# A nanobody interface with the UPF0102 protein Flexsi_2194

The starting design is a 121-residue nanobody that sits across strands, helices and loops of the bacterial UPF0102 protein Flexsi_2194.

Target sequence: MFTQKRGKEGEKKAEQFLRKKGYQIIARNYRTPVGEIDIIAEKNGELVFIEVKKRSSSKFGIGAEAVTAQKQNKIIRSAQLYMKRFCEGETNCRFDVISIDAKNIRHIENAFTA

Starting design: QVQLVESGGALVQPGGSLRLSCAASGFTPFHVAMRWYRQAPGKEREWVAYINLVNGDTSYEDSVKGRFTISRDDARNTVYLQMNSLKPEDTAVYYCAKGYPRSDSESLMSWGQGTQVTVSS

Modelled complex:
């Protein structure tokens, strides 16, 4: 069992939000030697790798949705390992961010690309 | 599409053991949960066991906890159900199914054809 360091409550909220939007949840907290993916999901045949960010401020969070280049690279590498293990061929994928504060959840589709 | 083939069903005496296999062919990055179901004559199909192939999480229906163990061999793309301390009420056709980890919607699953387990003196 993995120890949950970041807000596991936030990831549960993100999962519930995604399910209401018609996503199928594949995994939470997928860990690899090169990084971690908070949520892996699927919708309409597309594999979606999701970073969940918890904002400390409730204002409009331009910076709160941003994922550093270093973090993006780790997520992309972890996604590649997932796809090597579970995909036989080309599978459409994208990288999203879900930003959570005390009152709101924001879902940024295609927040970054590989 | 994923195809599933169960095997290992047999006639066993009460208290006996049996191991079922579910071999999968094909891949999907979405259907990464394997489940065992069973259906006795005249009864509804019921869930028995679950495994998430991504993280290894397992769960079991209450009546089989401690007696049944689900496991996997990723190299063979095969999931197993080890059944110990078998009882007459375990008699059923056992099905494996592959689907989403967080959905128990049977219409979204790929199903095997089933293997018969009979527990009888």

Numbering is sequential along each chain, without an antibody scheme, and residues belong to the binder unless marked as the target's. In CDR1, F27 lies against target E88, P29 against target C87, V32 against target F86, and F30 among target E42, G45, L47 and T91. In CDR2, V54 meets target A27, Y30, Y82 and F86. CDR3 runs along target Q24 to I26, while framework D74 forms a salt bridge with target R85.

Every structure and binding outcome here is a computational prediction, and none is measured.

## 1. F27V

Compared with the starting design, the predicted binding outcome for F27V is a gain. The CDR1 phenylalanine rests only on target E88. Valine keeps that contact, reaches target F86 and adds a backbone hydrogen bond to target E88, perhaps because the loop settles closer. This mutant becomes the parent sequence.

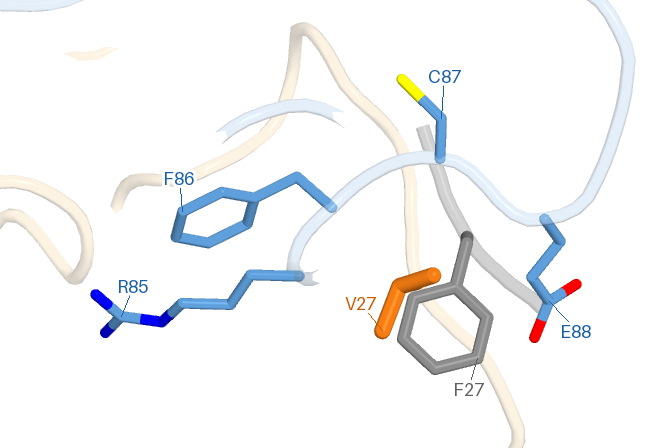
F27V beside target F86 and E88, with the old side chain gray, the new one orange and target residues blue. Here and below, any dashes link polar atoms that lie close in one sampled model; a bond that most other predictions lack is treated as absent in the text.

## 2. P29A

With P29A, the binder is predicted to hold the target less firmly. Alanine gives up proline's packing against target L47 and C87, though it keeps the backbone hydrogen bond to target Y82 and adds one to the backbone of target F86. These CDR1 contacts leave the cause unclear. Proline stays.

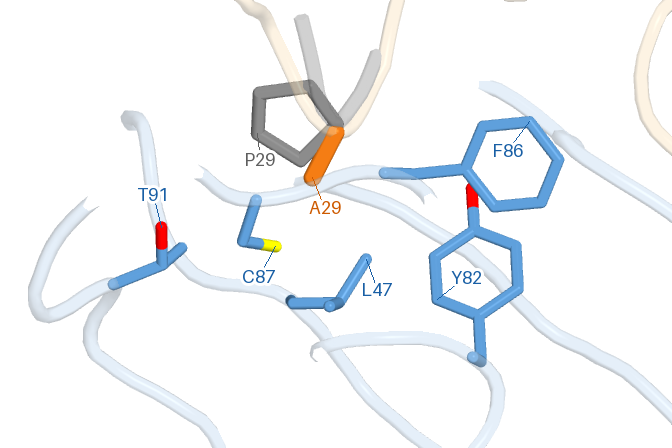
P29A among target L47, Y82, F86 and C87.

## 3. F30Y

The edit modeled here is F30Y, and it appears to impair binding severely. Phenylalanine fits against target E42, G45 and L47, whereas the mutant cannot be placed reliably on the target. The site may lack room or a partner for the added hydroxyl. The edit is dropped.

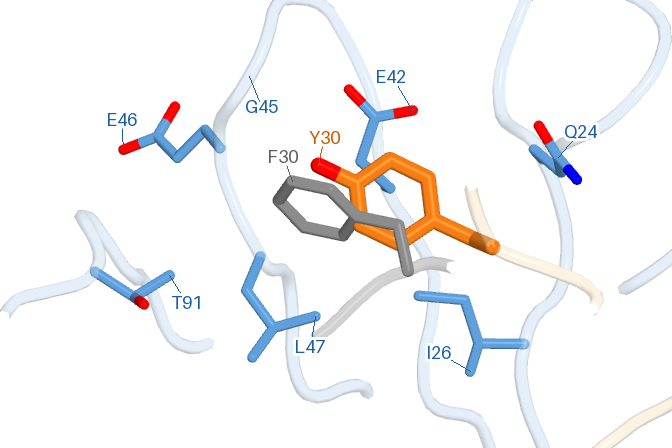
F30Y among target E42, G45, L47 and T91.

## 4. L53W

Introduced into this binder, L53W is a major setback for predicted binding. In CDR2, L53 hydrogen-bonds through its backbone to target R85; with tryptophan, no dependable complex emerges. The bulky ring might disturb the loop's shape. Leucine is retained.

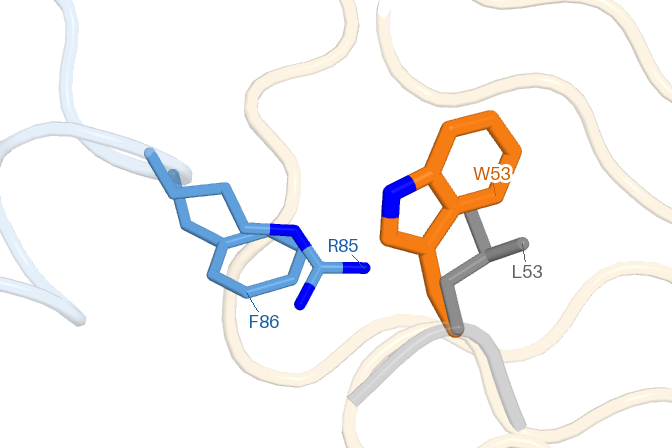
L53W laid onto the earlier design's pose, near target R85 and F86.

## 5. S103D

In the S103D mutant, the binder's computed hold on the target is stronger. This CDR3 serine only grazes target Q24, while aspartate hydrogen-bonds to it, a carboxylate being a natural acceptor for a glutamine amide. The edit joins F27V in the parent sequence.

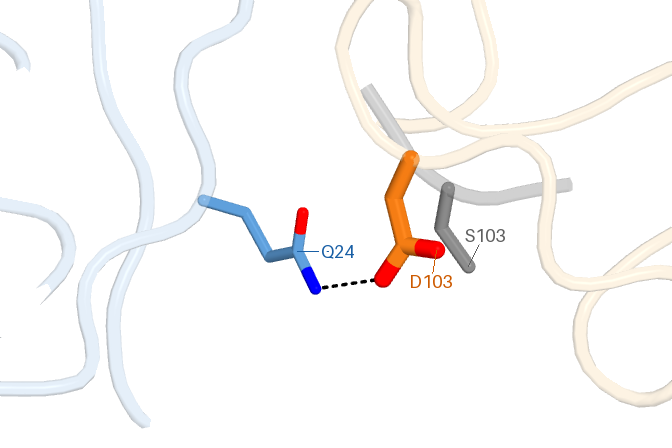
S103D beside target Q24.

## 6. F30H

Against the parent sequence, the predicted outcome for F30H is a loss. Histidine still meets target E42 but trades target G45 and L47 for target I26. Elsewhere, P29 leaves target L47, Y100 leaves target I26, and L53 loses its bond to target R85. Together with the tyrosine result, this suggests a preference for a nonpolar ring. F30 stays.

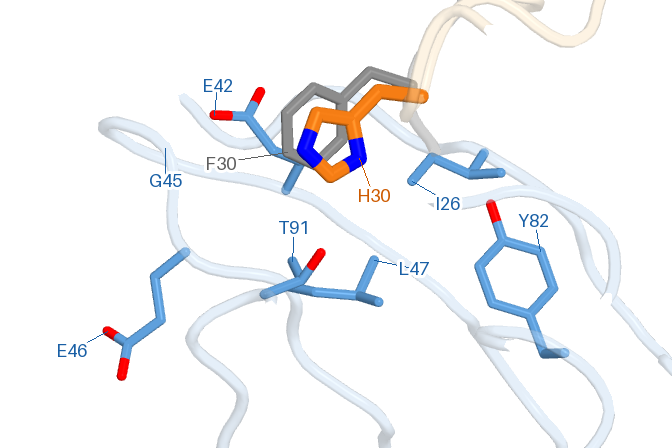
F30H among target I26, E42, G45 and L47.

## 7. V27F

With V27F, the binder is expected to hold the target about as firmly. Restoring phenylalanine removes the contact with target F86 and the backbone bond to target E88, leaving only packing on the latter. Valine's earlier advantage is not evident now that D103 is present, and the contacts do not say why. Valine remains.

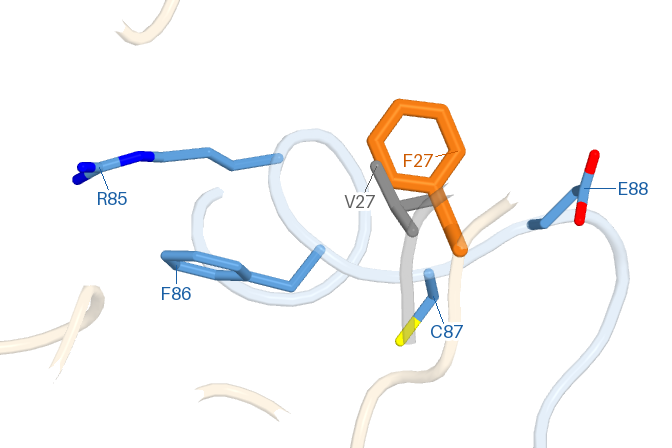
V27F beside target F86 and E88.

## 8. R102L

As modeled, R102L appears to leave binding unaffected. The CDR3 arginine forms a salt bridge with target E15 and a backbone hydrogen bond to target R19, but also sits near that residue's positive charge. Leucine sheds all of this, keeps the packing on target I25 and adds target R28. Gains and losses may cancel, and the edit is not kept.

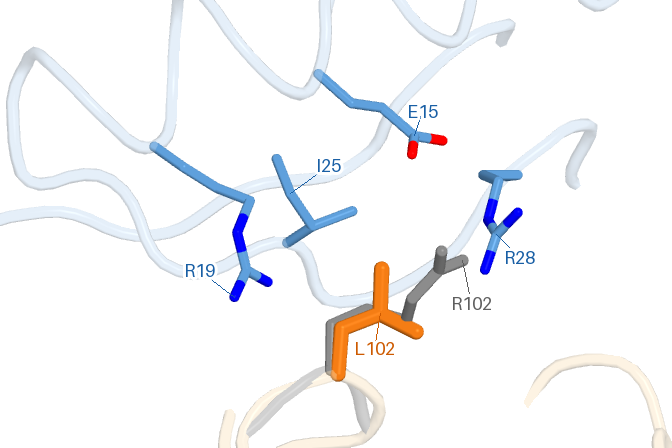
R102L among target E15, R19, I25 and R28.

## 9. D103L

Introduced into the parent sequence, D103L is neutral for predicted binding. Leucine cannot make aspartate's hydrogen bond and merely brushes target Q24. Meanwhile F30 picks up target I26 and P29 loses target L47. The hydrogen bond alone therefore seems an incomplete explanation for aspartate's advantage over serine. D103 is retained.

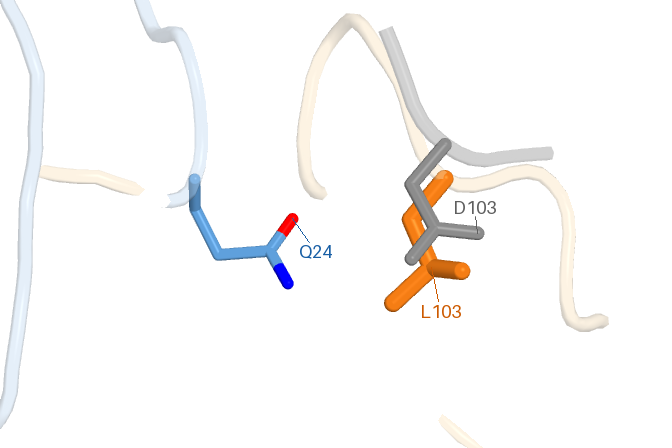
D103L beside target Q24.

## 10. R102N

In the R102N mutant, the modeled hold on the target is essentially unchanged. Asparagine lies against target Q24 and I25, and Y100 gains packing on target E42. Again the salt bridge to target E15 looks dispensable, possibly because repulsion from target R19 disappears with it. The parent sequence stands.

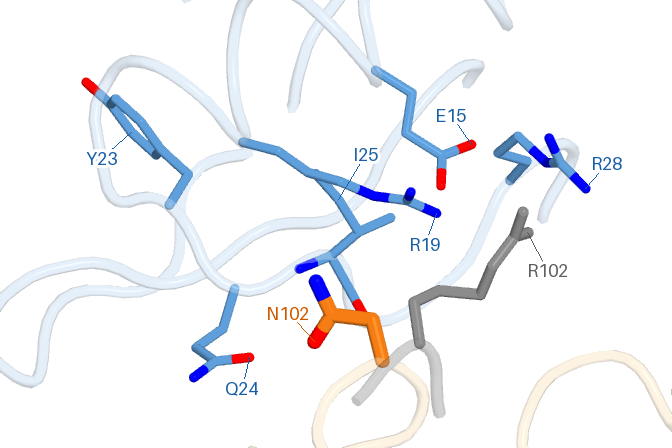
R102N among target E15, R19, Q24 and I25.

## 11. P29S

Relative to the parent sequence, the computed outcome for P29S is a wash. Serine keeps target C87 but loses target L47 and the backbone bond to target Y82, and L53 no longer bonds to target R85. Why serine is tolerated when alanine is not remains uncertain. Proline stays.

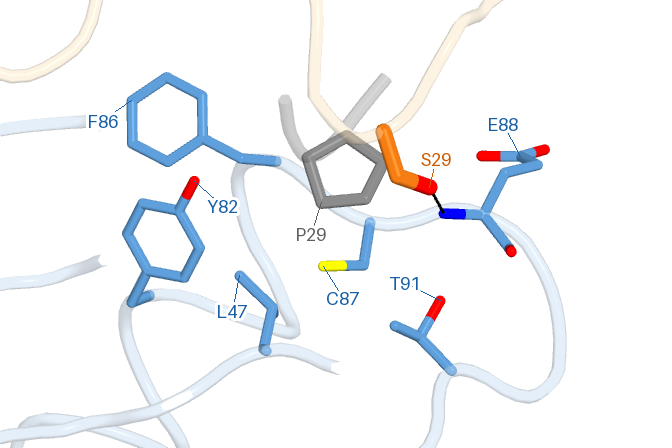
P29S among target L47, Y82 and C87.

## 12. V54E

With V54E, the binder is predicted to hold the target far less firmly. Valine nestles among target A27, Y30, Y82 and F86, and the mutant has no convincing bound arrangement. Burying a carboxylate in this largely aromatic patch probably costs too much in lost hydration. The edit is discarded.

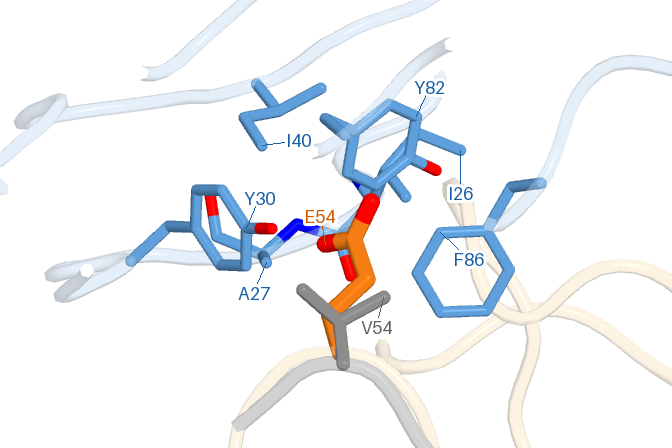
V54E laid onto the earlier design's pose, among target A27, Y30, Y82 and F86.

## 13. L53A

The model of L53A suggests that it greatly impairs binding. The binder's placement becomes uncertain, although alanine could in principle make leucine's backbone bond to target R85. That contact does not explain the result. Since larger and smaller replacements both fare badly, leucine may help shape CDR2, and it is kept.

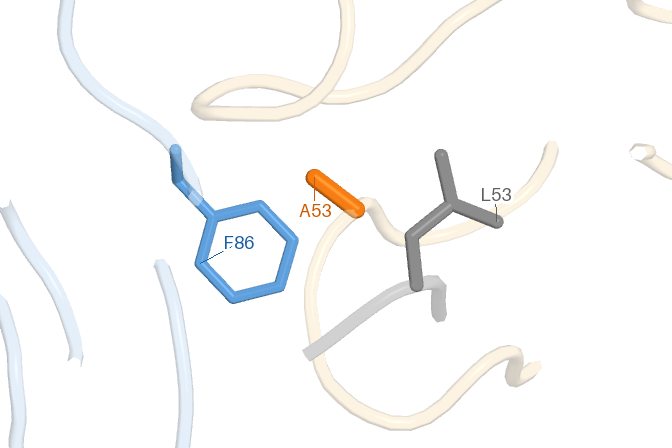
L53A near target F86.

## 14. P29Y

Placed in CDR1, P29Y is a large setback for predicted binding. Tyrosine retains target C87 and the backbone bond to target Y82, and exchanges target L47 for target T91. However, V27 loses its packing on target E88, V54 leaves target A27, and N52 loses a hydrogen bond to the backbone of target I26. The large ring plausibly shifts the binder. Proline is retained.

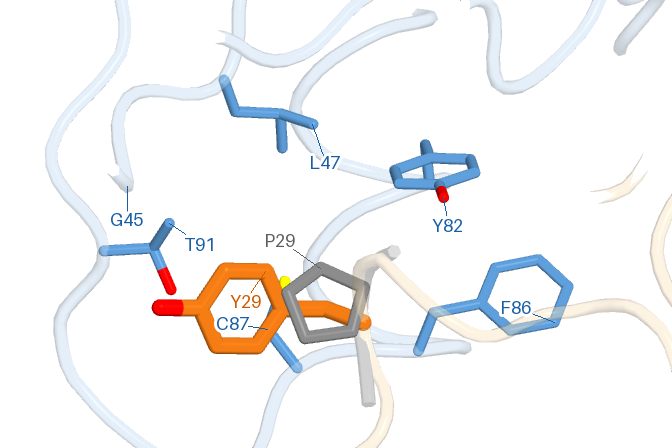
P29Y among target L47, Y82, C87 and T91.

## 15. P29V

In the P29V mutant, the expected hold on the target is about the same. Valine keeps only target C87, while V32 loses target F86 and L53 its bond to target R85. Both tolerated replacements are small and touch target C87, which may matter more than the bond to target Y82 that both lack. The edit is not adopted.

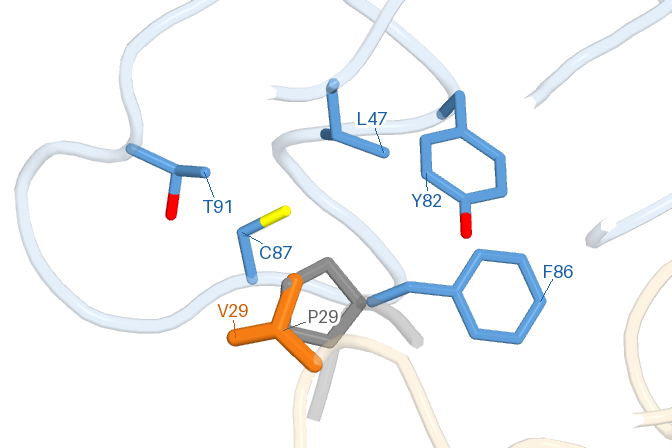
P29V among target L47, Y82, F86 and C87.

## 16. R102Y

Set against the parent sequence, the predicted outcome for R102Y is a large gain. Tyrosine lies against target I25 and R28, abandoning arginine's interactions with target E15 and R19. V54 gains a backbone bond to target R85 but leaves target A27; the N52 bond to target I26 and the D74 salt bridge with target R85 also go.

Leucine reaches the same partners without benefit, so the aromatic ring may be what counts: a flat ring can cover an isoleucine and pair well with an arginine's charged group. This mutant becomes the parent sequence.

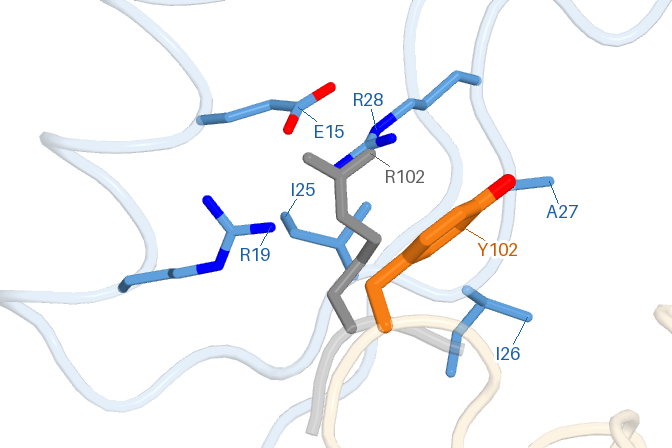
R102Y among target E15, R19, I25 and R28.

## 17. D103N

With D103N, the binder is computed to hold the target about as firmly. Asparagine preserves the hydrogen bond to target Q24, though not aspartate's packing against it, so the negative charge appears unnecessary. Aspartate stays.

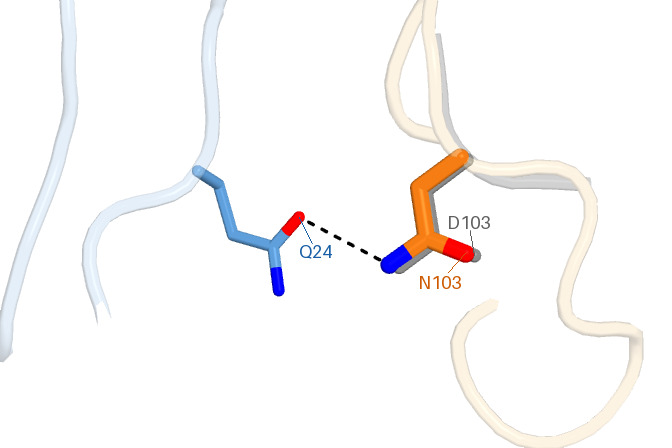
D103N beside target Q24.

## What this target wants from a binder

The best design overall carries F27V/R102Y/S103D. It is predicted to bind far better than the start, with a confidently modeled interface.

Final sequence: QVQLVESGGALVQPGGSLRLSCAASGVTPFHVAMRWYRQAPGKEREWVAYINLVNGDTSYEDSVKGRFTISRDDARNTVYLQMNSLKPEDTAVYYCAKGYPYDDSESLMSWGQGTQVTVSS

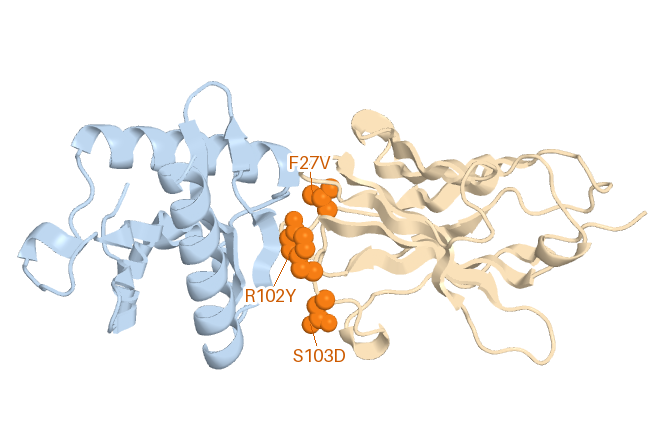
The whole final complex, with the target pale blue, the binder pale orange and the side chains changed by F27V/R102Y/S103D as orange spheres.

The predictions favor a largely nonpolar core in CDR1 and CDR2: phenylalanine at 30 against target E42, G45, L47 and T91, leucine at 53, and valine at 54 against target Y30, Y82 and F86. In CDR3, Y100 and P101 cover target Q24 and I26, and position 102 does best with tyrosine against target I25 and R28.

Other positions are more forgiving. Position 29 accepts proline, serine or valine. Valine at 27 matches or beats phenylalanine, and at 103 aspartate beats serine, with asparagine and leucine about as good as aspartate.

The predictions argue against a polar ring at 30, a much larger or smaller side chain at 53, a negative charge at 54, and alanine or especially tyrosine at 29.